Researcher: How does a binder suit a surface where acidic side chains, arginines and tryptophans lie close together, so that a charge attracted by one neighbour may be repelled by the next? That is the problem at this site on a winged helix DNA-binding domain-containing protein from Actinomycetes.

The target sequence is: MTEQEEKPGRDPIFETGPRLALCALLQGAEWVDFATARDMLGATDSAISRHSRALEDAGYLEVRKGSVGRRPRTWFRLTKTGQTAIRSHLDWLTRLRETLDT

The starting nanobody is: QVQLQESGGGLVQPGGSLRLSCAASGFTFSLYYMSWVRQAPGKGLEVVSDISSSGKEIYYADSVRGRFTISRDNAKNTLYLQMNSLKPEDTAVYYCAKDAIGDKEISPAYRGPGTQVTVSS

Modelled complex:
């Protein structure tokens, strides 16, 4: 498969560490709730809200809201576009890392 | 695939105590809210309690607050419910459930087969 060699793979939206970390956490998951994302990343509520909104606006993140036991809860999932984008960006970083071994 | 197995149910007198356990596998337990839901005879499902992945955020239904304590051990992939001061109204099948997105309905794929708790004289 040679398609990735013709595209850089880099996506500047992931060059904010918290956004990269959030997307990496969500990769392979069905849905992850807000509190889990916050606690796993050691982030604040405002940071999760800000970065998830940026990813949603870019079309990379899907947000679902609801309630459990009359308490509001928010869940996150990567869109297909988001899954492809983060994978391409990580592949780009892997190639970049490999140049350090020469 | 999600696998959940409840244990610890039984017959107990009013005022007694039971401790429920739920063994989890087939998913990364430490990434998800976990819930105890119950179904009394002829009734729908009620979320009794849930607990965040880290254990920092806990919810109790008003009917059990002060009597039940939820906890989890992420190293052992196990969820617990300590039930004290049991009442006949607590008689139900108790289900362990993985994080249910947004709704009162818990898909069978995300809950165990349940354990019966019967509180009777």

Modeller: All structures and binding outcomes here are computed predictions, not measurements. Substitutions are always in the nanobody, numbered sequentially rather than by an antibody scheme. Each variant is compared with the parent sequence, meaning the best design so far.

Researcher: Tyr33 in CDR1 rests against target Asp33 and Arg73. Does Tyr33→Arg hurt binding?

Modeller: No, it is predicted to help, and it enters the parent sequence. Arginine keeps both contacts and adds a salt bridge to target Asp33, which probably outweighs its closeness to the positive Arg73. Elsewhere, contacts form with target Ala35 and Val68, while binder Asp99 loses its bridge to Arg73.

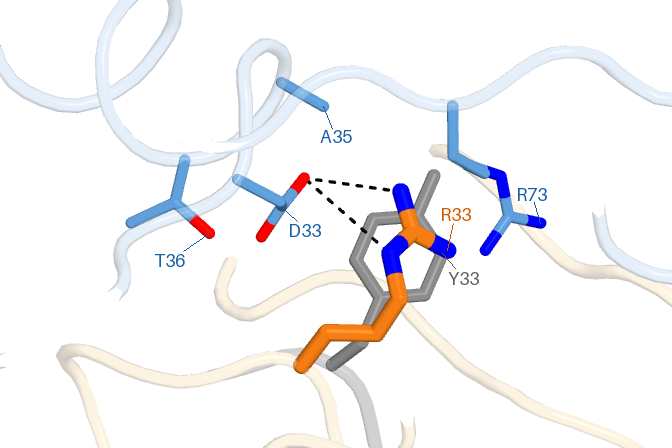
Tyr33→Arg, with the old side chain gray, the new one orange, and target Asp33, Ala35, Thr36 and Arg73 blue. Dashes in these pictures mark polar contacts in a single prediction; the text follows the consensus of the predictions, so the two can differ.

Researcher: Asp50 in CDR2 forms a salt bridge with target Arg73. Would Asp50→Gly bind more weakly or more strongly?

Modeller: Far more weakly, by prediction, so Asp50 stays. No reliable bound arrangement emerges. Removing the carboxylate may leave the neighbouring arginines without a needed countercharge.

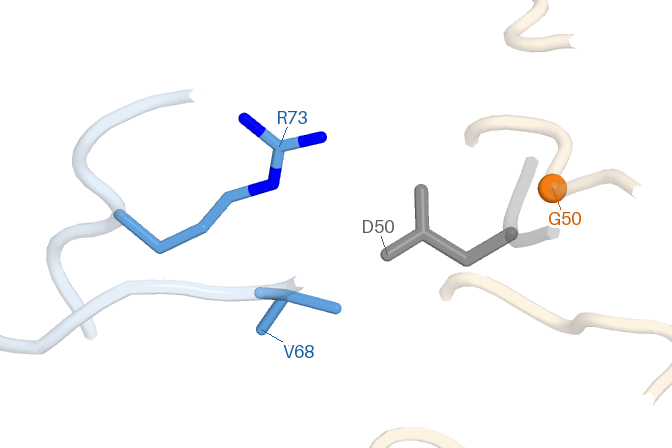
Asp50→Gly beside target Val68 and Arg73.

Researcher: Ile58 in CDR2 hydrogen-bonds through its backbone to target Arg71. Does Ile58→Arg hold on as well as before?

Modeller: Yes, about as well in the model, and the parent sequence is unchanged. The hydrogen bond persists, presumably because it needs no particular side chain.

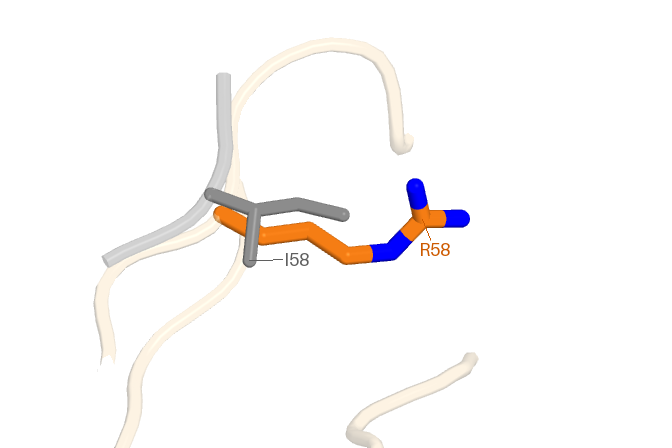
Ile58→Arg, with no target residue near enough to be drawn.

Researcher: Ile101 in CDR3 lies against target Trp31, Arg64 and Trp75. How does Ile101→Pro fare?

Modeller: It fares far better in the prediction and is carried forward. Proline touches the same residues, while binder Tyr32 reaches target Ala29 and binder Asp99 regains its bridge to target Arg73. The ring may fit the tryptophans well or steady the loop, though the contacts alone do not explain so large a gain.

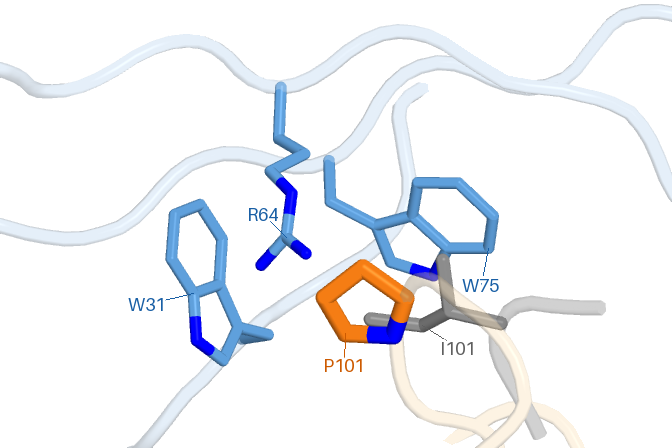
Ile101→Pro among target Trp31, Arg64 and Trp75.

Researcher: Tyr59 in CDR2 leans on target Arg71. Which binds more tightly, Tyr59→Lys or the parent sequence?

Modeller: The parent sequence is predicted to, so tyrosine remains. Lysine still touches target Arg71, but the positive charges probably repel.

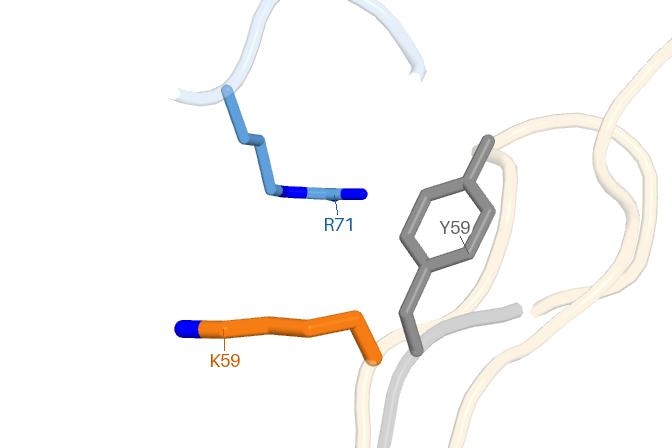
Tyr59→Lys next to target Arg71.

Researcher: Asp99 in CDR3 pairs with target Arg73, hydrogen-bonds to target Trp75 and sits near the similarly charged target Asp33. Is binding enhanced by Asp99→Ser?

Modeller: No, predicted binding is essentially unaltered, and Asp99 stays. Serine only grazes target Trp31 and Trp75. Relief from repulsion, with small gains around CDR2, may offset the lost bonds.

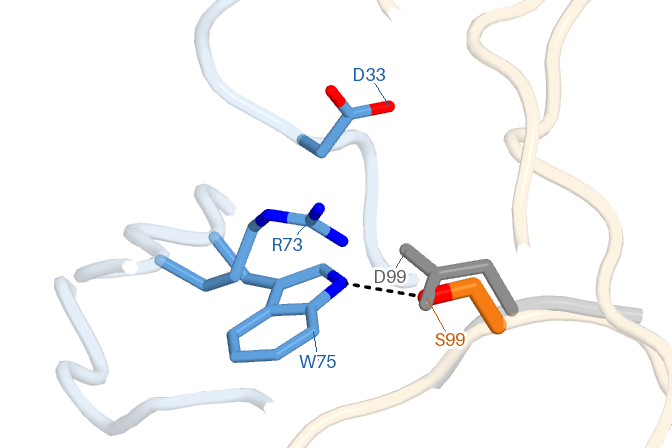
Asp99→Ser with target Asp33, Arg73 and Trp75.

Researcher: Binder Asp50 now bridges both target Arg71 and Arg73. Does Asp50→Glu hurt binding?

Modeller: No, computed binding is essentially unchanged, and aspartate is retained. Glutamate makes both salt bridges, suggesting that charge matters more here than exact length.

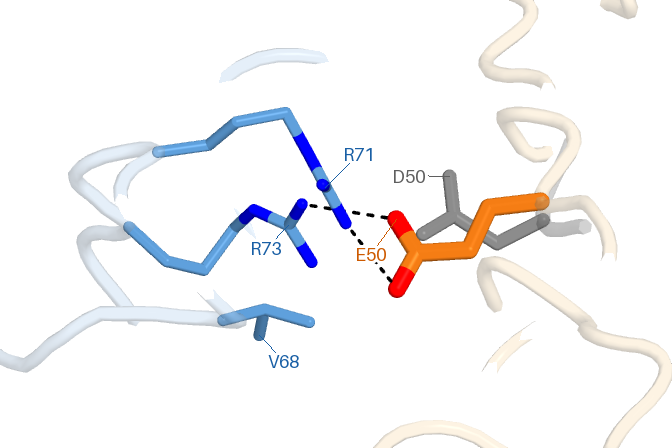
Asp50→Glu near target Val68, Arg71 and Arg73.

Researcher: Would Asp50→Trp, replacing that same arginine partner with an aromatic ring, bind more weakly or more strongly?

Modeller: More weakly, the model suggests, so it is set aside. Tryptophan finds no stable target contact, and binder Arg33 loses its bridge to target Asp33. As with glycine, the missing negative charge is a likely cause.

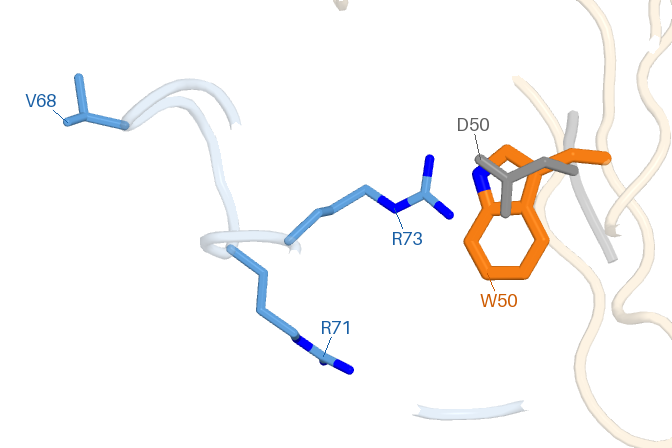
Asp50→Trp near target Val68, Arg71 and Arg73.

Researcher: Tyr32 in CDR1 touches target Ala29 and hydrogen-bonds to the backbone of target Glu30. Does Tyr32→Ile hold on as well?

Modeller: Yes, just about as well by prediction, though it is not adopted. Isoleucine merely brushes target Ala29 and Trp31, but binder Thr28 and Leu31 gain contacts around target Gly28, which may compensate.

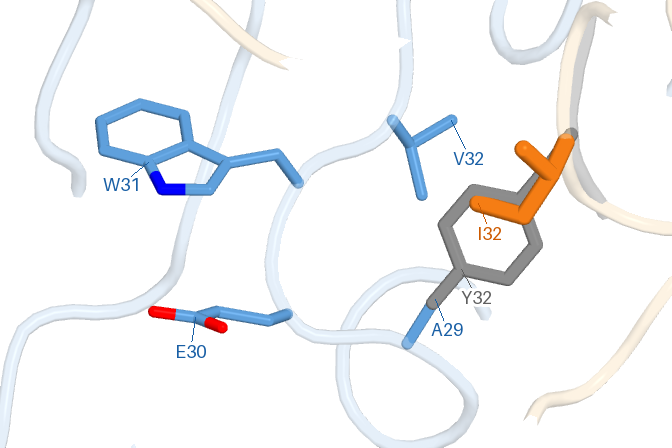
Tyr32→Ile alongside target Ala29, Glu30, Trp31 and Val32.

Researcher: Lys56 in CDR2 makes only glancing contact with target Asp39. How does Lys56→Phe fare?

Modeller: About equally in the model, so lysine stays. Phenylalanine is just as peripheral, which suggests that this side chain contributes little.

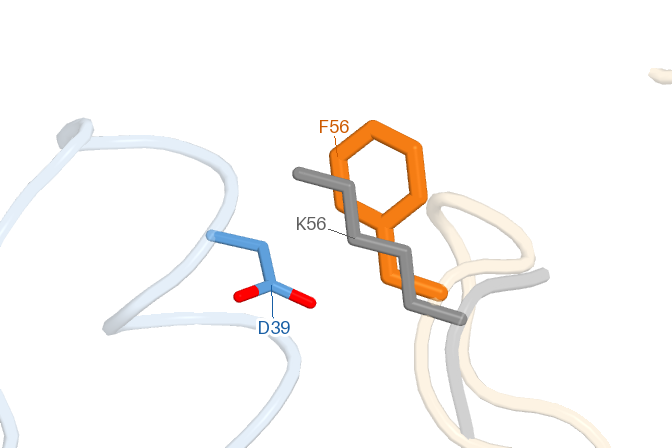
Lys56→Phe beside target Asp39.

Researcher: Lys98 in CDR3 forms a salt bridge with target Glu30. Which binds more tightly, Lys98→Arg or the parent sequence?

Modeller: Neither; they are predicted to be equivalent, and Lys98 remains. Arginine preserves the bridge, and binder Tyr110 adds a hydrogen bond to the same glutamate. Either positive side chain seems to serve.

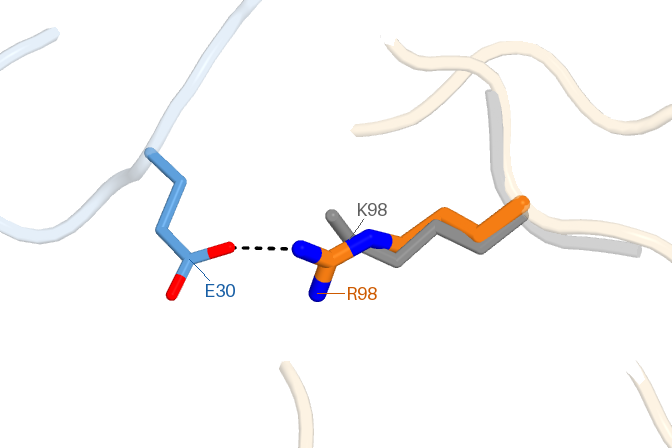
Lys98→Arg next to target Glu30.

Researcher: Ser53 in CDR2 sits against target Thr36 and hydrogen-bonds to it. Is binding enhanced by Ser53→Thr?

Modeller: No, predicted binding is diminished, and the substitution is dropped. Threonine still touches target Thr36 but loses the hydrogen bond. Its extra methyl group may crowd a close approach.

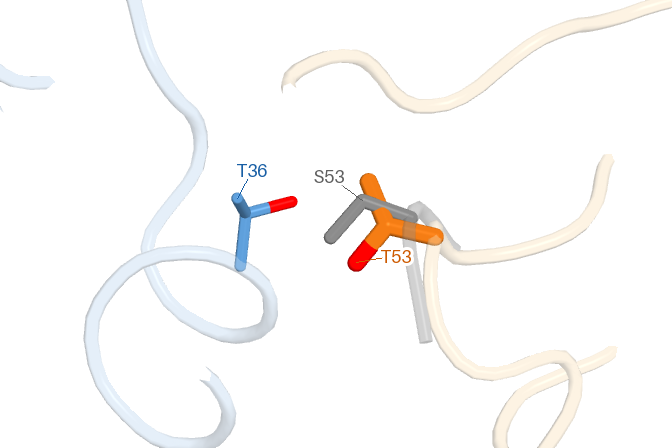
Ser53→Thr beside target Thr36.

Researcher: Binder Arg33 pairs with target Asp33 while lying against target Arg73. Does Arg33→Glu hurt binding?

Modeller: Yes, it hurts predicted binding greatly, so arginine stays. Glutamate bridges target Arg71 and Arg73 but sits near the negative target Asp33. The nanobody shifts, its Tyr32 loses contacts, and its Asp50 loses target Arg73. The new acid probably both repels the target's aspartate and competes with an existing pairing.

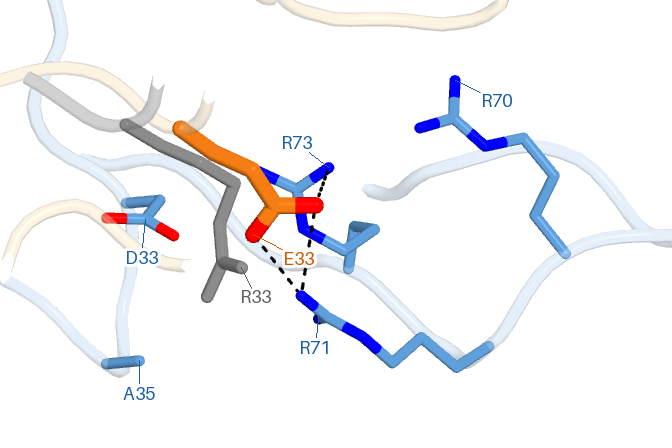
Arg33→Glu with target Asp33, Ala35, Arg70, Arg71 and Arg73.

Researcher: Leu31 in CDR1 now skims a patch including target Leu25, Gly28, Ala29 and Met40. Would Leu31→Phe bind more weakly or more strongly?

Modeller: Probably neither; the predictions are roughly equal, and leucine is kept. Phenylalanine settles more fully onto those residues, but extra packing here apparently adds little.

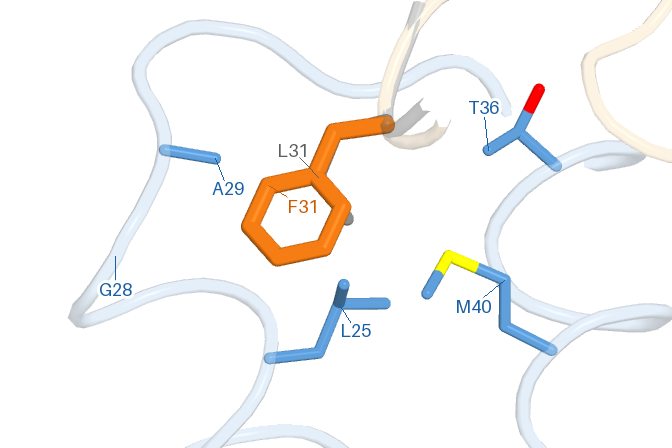
Leu31→Phe facing target Leu25, Gly28, Ala29, Thr36 and Met40.

Researcher: Binder Ser53 still has its hydrogen bond to target Thr36. Does Ser53→Gly hold on as well as before?

Modeller: Yes, and even better in the model, so it joins the parent sequence. Glycine bonds to target Thr36 through its backbone, and binder Leu31 gains contact with target Leu25. Together with the threonine result, this suggests that space is tight and the backbone can supply the bond.

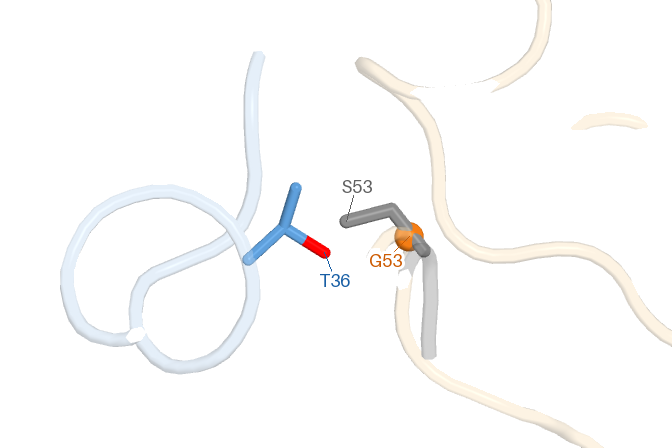
Ser53→Gly beside target Thr36.

Researcher: In this parent sequence, binder Arg33 still bridges target Asp33 and touches target Arg73. How does the reversal Arg33→Tyr fare?

Modeller: It is predicted to fare worse, so arginine remains. Tyrosine touches both residues but cannot form the salt bridge, and binder Lys98 also loses its bridge to target Glu30. Positive ranking above neutral, with negative strongly disfavored, points to target Asp33 as the deciding neighbour.

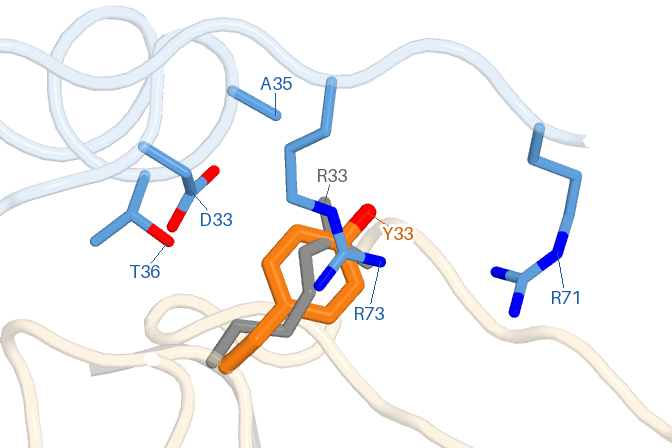
Arg33→Tyr with target Asp33, Ala35, Thr36, Arg71 and Arg73.

Researcher: Glu57 in CDR2 touches target Ala35 and pairs with target Arg38. Which binds more tightly, Glu57→Asp or the parent sequence?

Modeller: Neither; they look equivalent in the model, and Glu57 stays. The shorter acid keeps the Ala35 contact and pairs with target Arg71 instead, while binder Asp50 and Tyr59 lose that arginine. The contacts seem to be redistributed without net benefit.

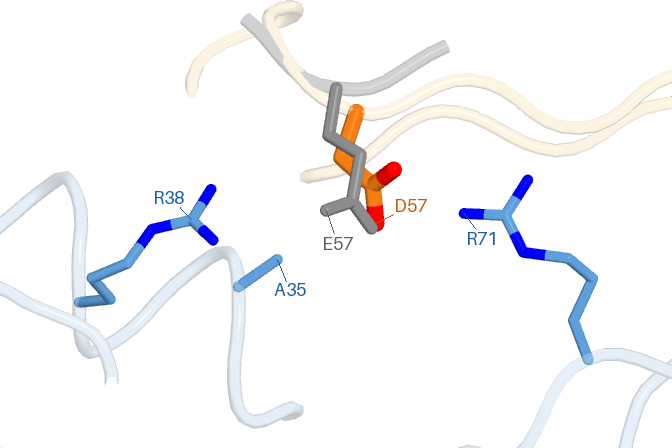
Glu57→Asp among target Ala35, Arg38 and Arg71.

Researcher: Which design comes out best overall?

Modeller: The one carrying Tyr33→Arg + Ser53→Gly + Ile101→Pro. It is predicted to bind far better than the starting nanobody, and its interface is modelled with confidence.

Its sequence is: QVQLQESGGGLVQPGGSLRLSCAASGFTFSLYRMSWVRQAPGKGLEVVSDISGSGKEIYYADSVRGRFTISRDNAKNTLYLQMNSLKPEDTAVYYCAKDAPGDKEISPAYRGPGTQVTVSS

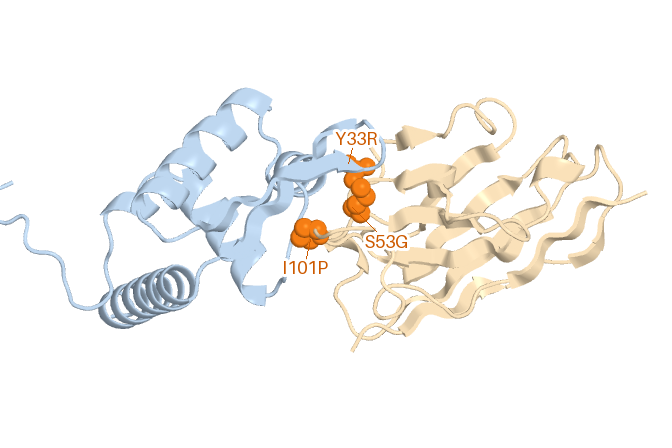
The final complex, with the target pale blue, the nanobody pale orange and the side chains that differ from the start as orange spheres.

Researcher: What does this target want from a binder?

Modeller: The predictions favor charges matched to individual neighbours. Binder position 33 does best with arginine facing target Asp33, while position 50 needs an acid, aspartate or glutamate, for target Arg71 and Arg73. They also favor particular shapes: proline at 101 against target Trp31, Arg64 and Trp75, glycine at 53 against target Thr36, and tyrosine over lysine at 59 beside target Arg71.

Around that core, lysine or arginine at binder position 98 pairs with target Glu30, and either acid at 57 finds a target arginine. Binder positions 31, 32, 56, 58 and 99 each tolerate the one substitution tried, so a visible contact is not necessarily an essential one.

The predictions argue against removing the acid at 50, placing an acid at 33, adding bulk at 53 or putting a positive charge at 59.